Editing a nanobody against a clostridial amino acid-binding protein

The starting design is a 121-residue nanobody that sits on a mostly loop-built patch of an amino acid-binding protein from Clostridia. All structures and binding effects described here are computed, not measured.

Target sequence: MNIKVLKDRYSICRLESEDMVPLWVDTKNFISITRTEDELSIVCIDKNIPNEIKSEKGWRVLKVEGPLDFSLIGILSEISGILAKEKISIFVVSTFDTDYILVKEENFEKSIKVLSDNNINII

Starting nanobody: QVQLVESGGGLVQPGGSLRLSCAASGFTYDNYYDTWVRQAPGKGPEWIATIMRSGKLAYADSTKGRFTISRDNAKNTLYLQMTSLKPEDTALYYCARQALDPETGEETLYRGPGTQVTVSS

Here is the predicted structure of the unmutated complex.
């Protein structure tokens, strides 16, 4: 299993469920937009994010390489389990093709080490 | 009919100031974000500042501290106050309005034709 580390820093922004996606959101890099009846949650590159917007900054993104078949099981469970044993909090975005696992910057080096120690190739 | 029209652009020396205006007319609902965007020759659009429906203000890092967005609801006019202008601020500046139809949930982006700002000695 290969994990690719995205080079940029990311933020998780919380807007109101009735908000439109603002034009300051970068749409040319990895992005996740989730609307529920309670919130508008946006994961985007940490660029031009206003201080007035409720956000958690300082995330690194770990992408699971290759498309994952929907019939595959335990991929996310394996990664999250390894990180949970080290008490590393994560934020996860699942897409049609794969999973993206976000870890805080302060946990990044430990995350990479523990994943490598568990035979996950970091690229 | 919905219309956004910018004015106040022109030629200015480095270090100078300009105030851009954007007159809005024909809008029937009040759920919108107002935004200034600029586009320099040979570059893609660059977001400058937004005033959200709540009144919250957001600024791009490149112009933060030099540019101020404001809105006069009585005049239906959006403003961009620019100070300490630099040659790299040379661009077409236009206003944009993101509007949400409360009945359909449809989002529409409206933009004006823009006003040219040229910063040169």

Numbering is sequential along each chain, with no antibody scheme, and every edit is on the binder. Binder Y33, Q98, L100 and E107 gather around target M20, while binder T35, W47 and Q98 meet target L23. Y33 hydrogen bonds to target D19 and the M20 backbone, and Q98 to the backbone of target V21. Alongside, binder A58 rests on target W24 and P50, and binder M52 on target I53.

The first variant, Y33E with Q98Y, is predicted to impair binding. It yields no reliable pose, so its new contacts are unknown. Both original side chains hydrogen bond to the target backbone, and disturbing two such anchors together is a plausible cause. The starting design remains the current lead.

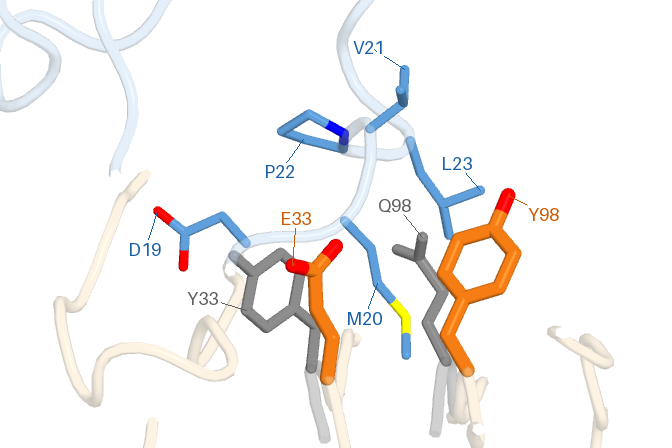
Y33E and Q98Y beside target D19 through L23, with old side chains in gray, new ones in orange and target residues in blue. These views use one predicted model apiece and draw its polar contacts as dashes; the description keeps to bonds found in a majority of the models.

A58L with L100Q outperforms the starting design in silico. Where alanine touched target W24 and P50, leucine lies against P50, E52 and I53, and Q100 keeps the contact with target M20. Binder W47 gains target P50 and binder L109 gains target L23, although binder M52 leaves target I53. Broader nonpolar packing may explain the gain, but neither edit is isolated. Both enter the current lead.

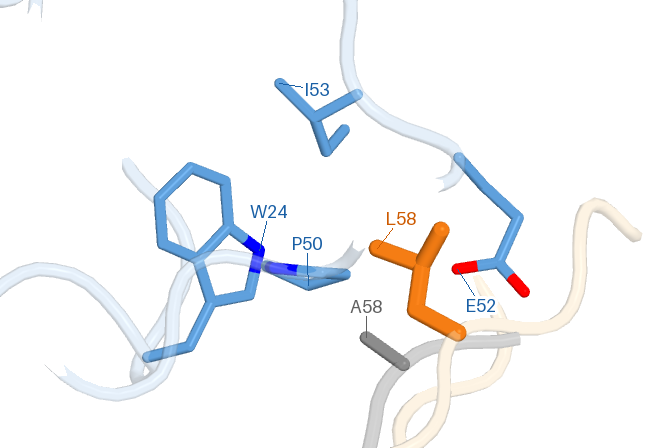
A58L with target W24, P50, E52 and I53.

With T35V and K56H, predicted affinity is much lower. In the current lead, T35 touches target L23, and K56 lies along target E52 and hydrogen bonds to its backbone. Valine removes a hydroxyl and histidine lacks lysine's reach, but the variant cannot be placed with confidence, so the cause stays open.

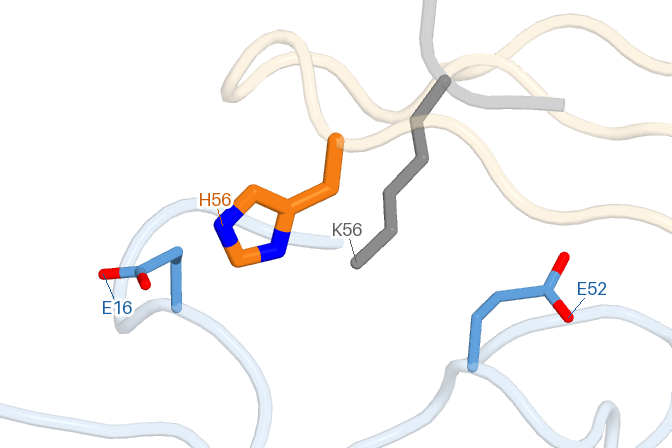
K56H with target E16 and E52.

Y33A with L57A is far inferior by the score. A33 only grazes target M20, giving up tyrosine's packing and its hydrogen bonds to target D19 and the M20 backbone. L57 had just a marginal contact with target E52 to lose. That points toward position 33, though L57 could also support its own loop.

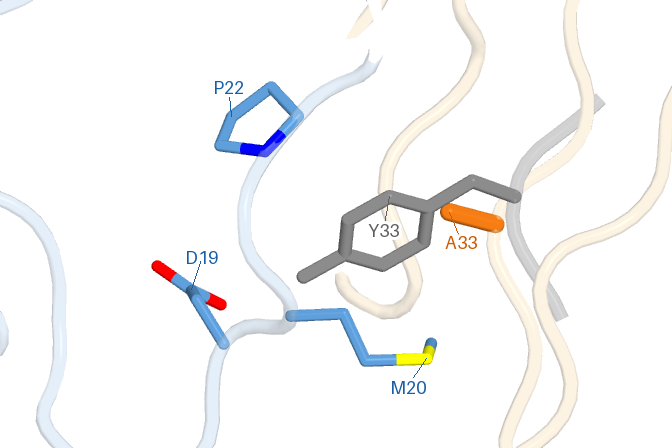
Y33A with target D19, M20 and P22.

Y33Q with R53G is predicted to improve binding. Glutamine gives up the bond to target D19 but still packs against target M20 and bonds to its backbone. Glycine removes an arginine that only brushed target E18, and binder M52 now settles onto target D19 and P22. The smaller residues may let CDR2 move closer while preserving the backbone anchor. Both edits join the current lead.

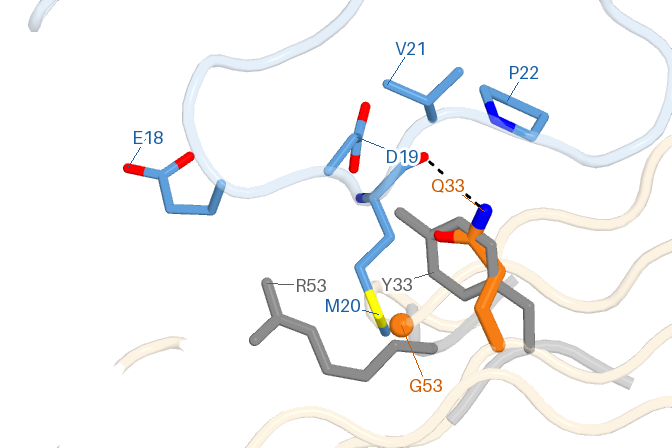
Y33Q and R53G with target E18 through P22.

T35M with E107M underperforms badly in silico. The contacts at stake are T35 with target L23 and E107 with target M20, and no trustworthy pose emerges to show what replaces them. Both substitutions tried at 35 remove its hydroxyl, which may matter, but each comes with a second edit.

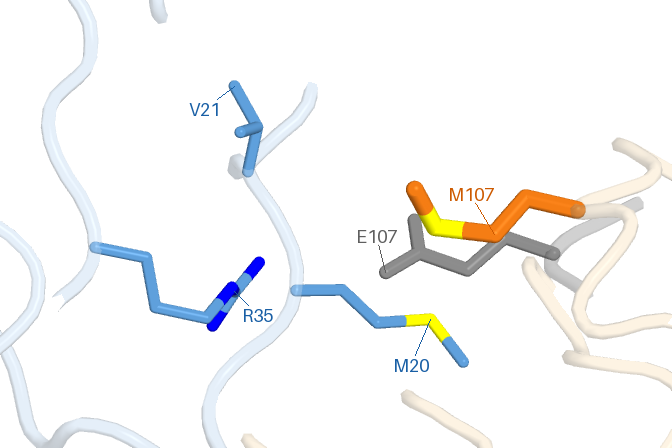
E107M with target M20, V21 and R35.

Predicted affinity is far lower for Q100V with E107F. Both old residues lie against target M20. Phenylalanine keeps that contact, while the shorter valine hardly reaches it. So small a change in contacts does not explain so large a drop, though two new hydrophobic residues might alter the shape of CDR3.

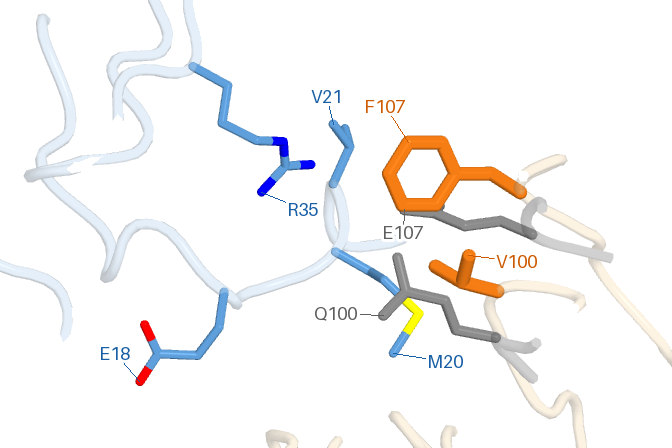
E107F and Q100V with target E18, M20, V21 and R35.

Q33W with A96W is inferior by the score. W33 covers target D19, M20 and P22, and W96 presses on target L23, which alanine scarcely reached. However, position 33 loses its bond to the M20 backbone, and binder M52 loses target D19 and P22. The added ring surface apparently fails to repay those losses.

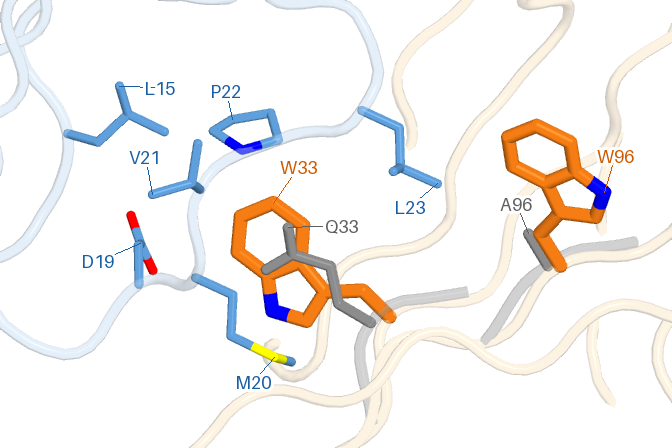
Q33W and A96W with target L15 and D19 through L23.

Q98Y with E107D is predicted to impair binding severely. Q98 normally fits against target M20 and L23 while bonding to the V21 backbone, and aspartate shortens another side chain that touches M20. The new arrangement is too uncertain to read. That is true of both variants carrying Q98Y, which suggests that a rigid ring cannot stand in for this amide.

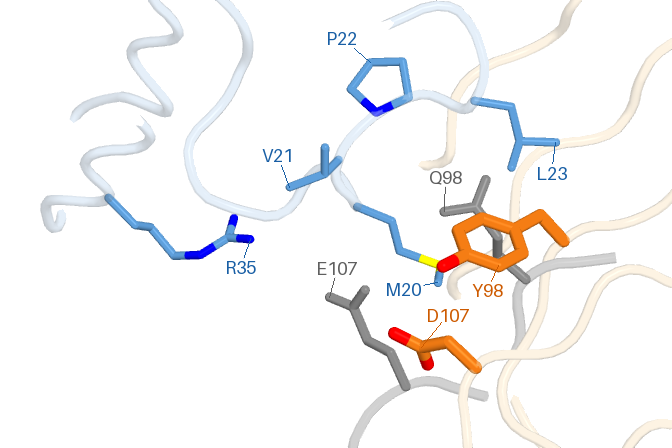
Q98Y and E107D with target M20 through L23 and R35.

Y32D with A99K leaves predicted affinity essentially unchanged. Y32 and A99 only skim target M20, as does K99, and D32 makes no lasting contact. These positions seem peripheral enough to accept charges. Neither edit is kept.

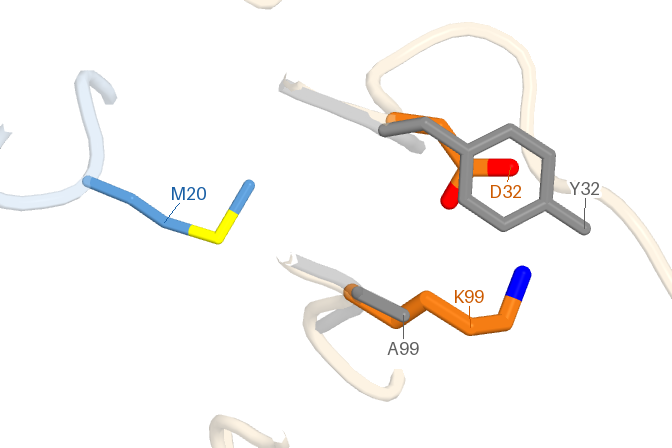
A99K and Y32D with target M20.

N31V with L58V is superior by the score. V58 touches the same target residues as leucine, P50, E52 and I53, and position 31 remains marginal. The clearer changes lie elsewhere: the backbones of binder G53 and S54 now hydrogen bond to target D19, and S54 meets target E16, while binder Q100 leaves target M20. Perhaps the shorter side chain at 58 lets CDR2 seat better. This pair is carried into the current lead.

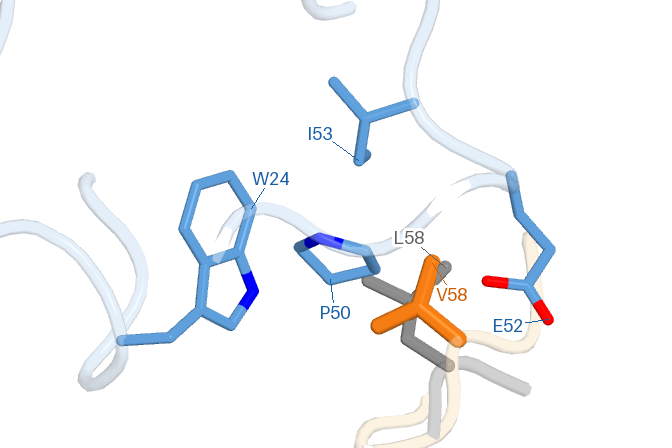
L58V with target W24, P50, E52 and I53.

For V31M with K56D, predicted affinity is lower. Methionine makes real contact with target E18, which valine only brushed, but D56 loses lysine's packing and backbone hydrogen bond at target E52. Placing a carboxylate near that glutamate probably adds repulsion.

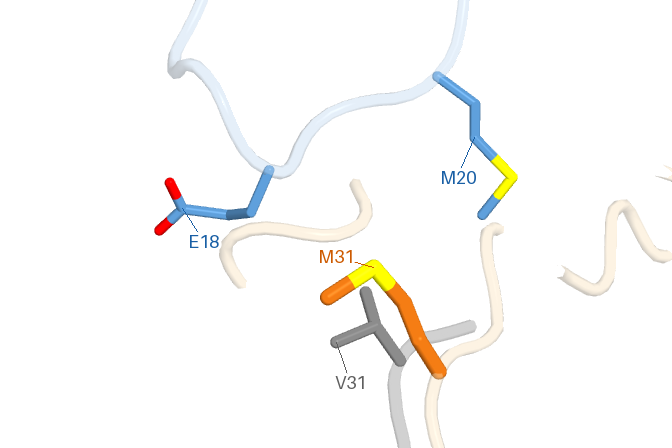
V31M with target E18 and M20.

G53R with V58L, restoring two earlier residues, underperforms in silico. Arginine lies against target E18 and M20 and bonds to the E18 backbone, but glycine's bond to target D19 disappears. Leucine adds target W24 to valine's contacts. The D19 bond or the compact fit at 58 may be worth more than the extra packing.

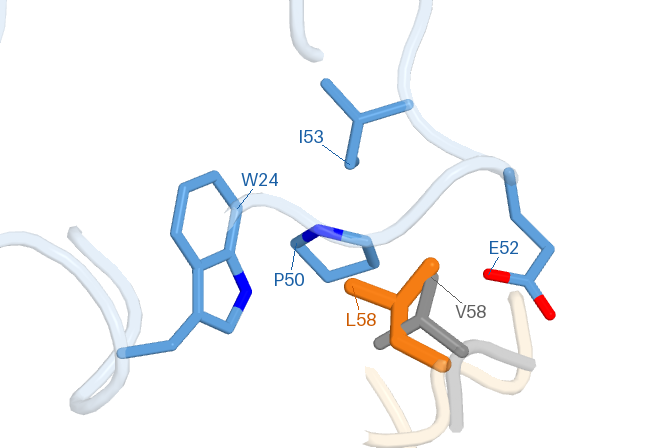
V58L with target W24, P50, E52 and I53.

Combining K56L with V58L is predicted to impair binding. L56 loses the backbone bond to target E52 and only skims E52 and I53, while L58 again adds target W24. Either the looser hold at 56 or the extra bulk at 58 could be responsible.

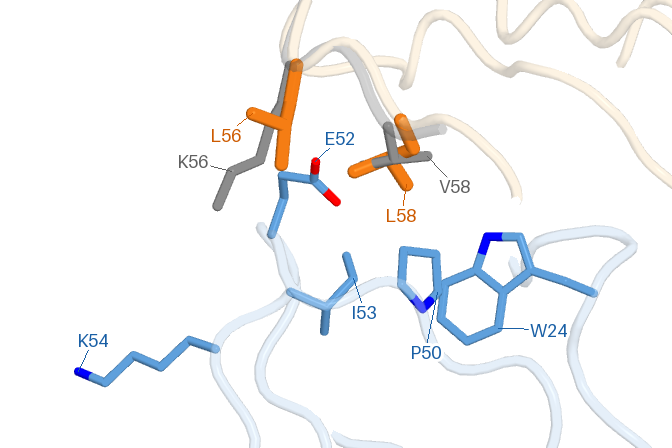
V58L and K56L with target W24, P50, E52, I53 and K54.

K56L with E107Q is level with the current lead by the score and is not adopted. Here L56 stays against target E52, without the hydrogen bond. Q107 keeps target M20 but loses the salt bridge that E107 makes to target R35 in the current lead. Both polar links therefore look dispensable when packing survives, which also casts some suspicion on V58L in the previous variant.

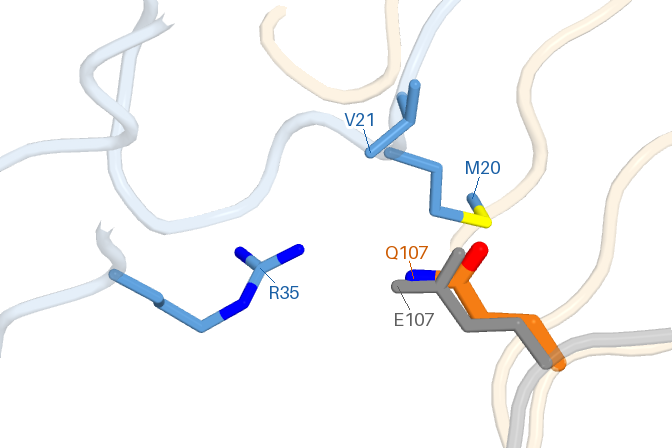
E107Q with target M20, V21 and R35.

S54L with E107N gives lower predicted affinity. Leucine still touches target E16, but serine's side-chain and backbone bonds to target D19 vanish, along with the bond from binder G53. N107 keeps target M20 and loses target R35, as glutamine did without evident cost, so the broken D19 network is the likelier cause.

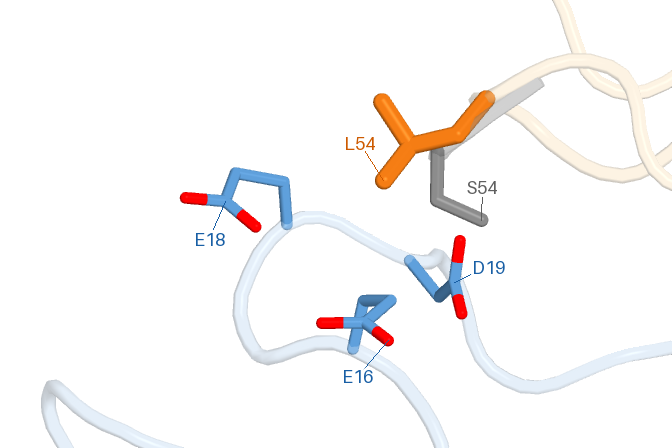
S54L with target E16, E18 and D19.

Q33Y with G53S underperforms by a wide margin in silico. Tyrosine keeps the bond to the target M20 backbone and regains its bond to D19. Meanwhile position 53 loses its own bond to D19, binder M52 leaves target D19 and P22, and binder S54 leaves target E16. Tryptophan at 33 came with the same M52 losses, so a ring there may hold CDR2 away, although serine could contribute.

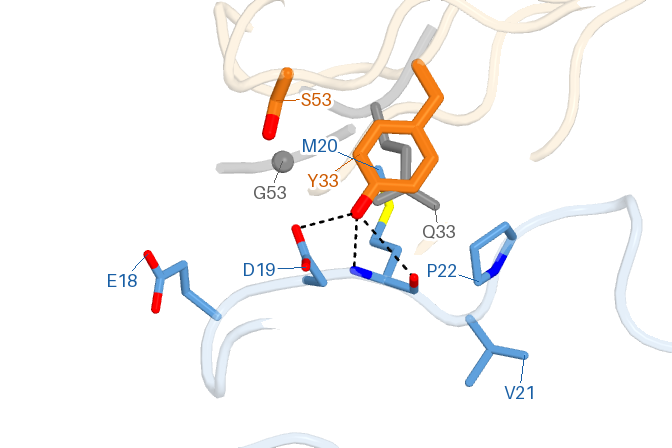
Q33Y and G53S with target E18 through P22.

Y32F with G53V makes no appreciable difference to predicted binding and is not carried forward. F32 grazes target M20 as tyrosine did. V53 preserves the backbone bond to target D19 and adds packing against E18, D19 and M20. Binder Q100 regains target M20, while binder E107 loses its bridge to target R35. Glycine thus seems optional at 53 if the backbone bond survives.

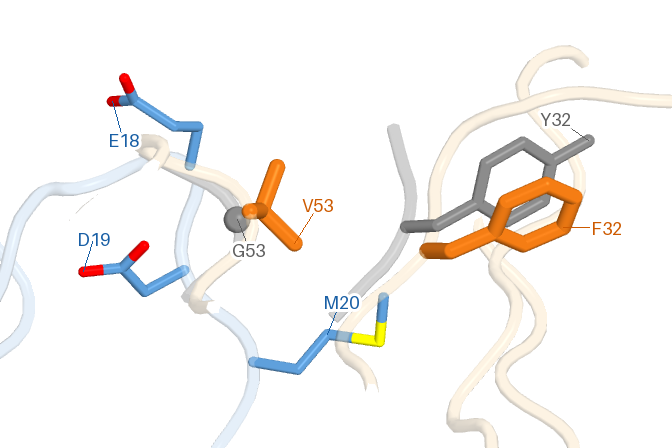
G53V and Y32F with target E18, D19 and M20.

The best design overall carries N31V, Y33Q, R53G, A58V and L100Q. Its predicted affinity is far higher than that of the start, and its interface is modelled with confidence.

Final nanobody: QVQLVESGGGLVQPGGSLRLSCAASGFTYDVYQDTWVRQAPGKGPEWIATIMGSGKLVYADSTKGRFTISRDNAKNTLYLQMTSLKPEDTALYYCARQAQDPETGEETLYRGPGTQVTVSS

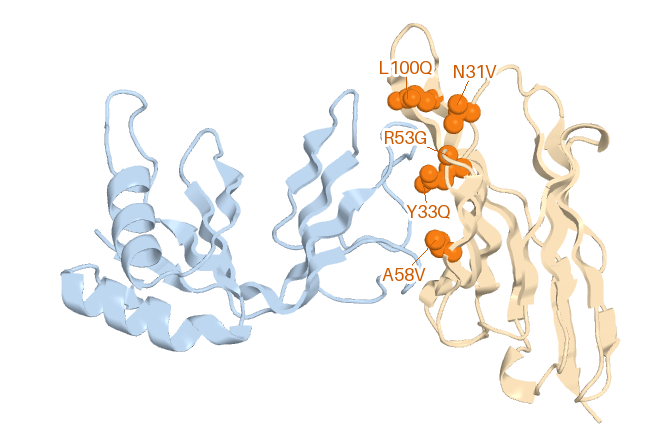
The whole final complex, with the target in pale blue, the binder in pale orange and side chains that differ from the start as orange spheres.

Against this target, the predictions favor a binder that surrounds target M20 and L23 while hydrogen bonding to the backbone of their loop. Since the edits came in pairs, the preferences at single positions are inferences. Glutamines at binder 33 and 98 supply both packing and backbone bonds, T35 and L109 flank target L23, and glutamate or glutamine at 107 lies against target M20. In CDR2, the predictions favor binder M52 against target D19 and P22, with glycine or valine at 53 and serine at 54 bonding to D19. On the neighboring patch, binder W47 covers target W24 and P50, a compact valine at 58 meets target P50, E52 and I53, and binder K56 and K64 engage target E52.

The predictions argue against aromatic residues at binder 33 or 98, alanine at 33, replacing T35, leucine at 54, aspartate at 56, and hydrophobic or shortened side chains at 107. Above all, they disfavor extra packing that costs the CDR2 bonds to target D19 or the bonds to the backbone of target M20 and V21.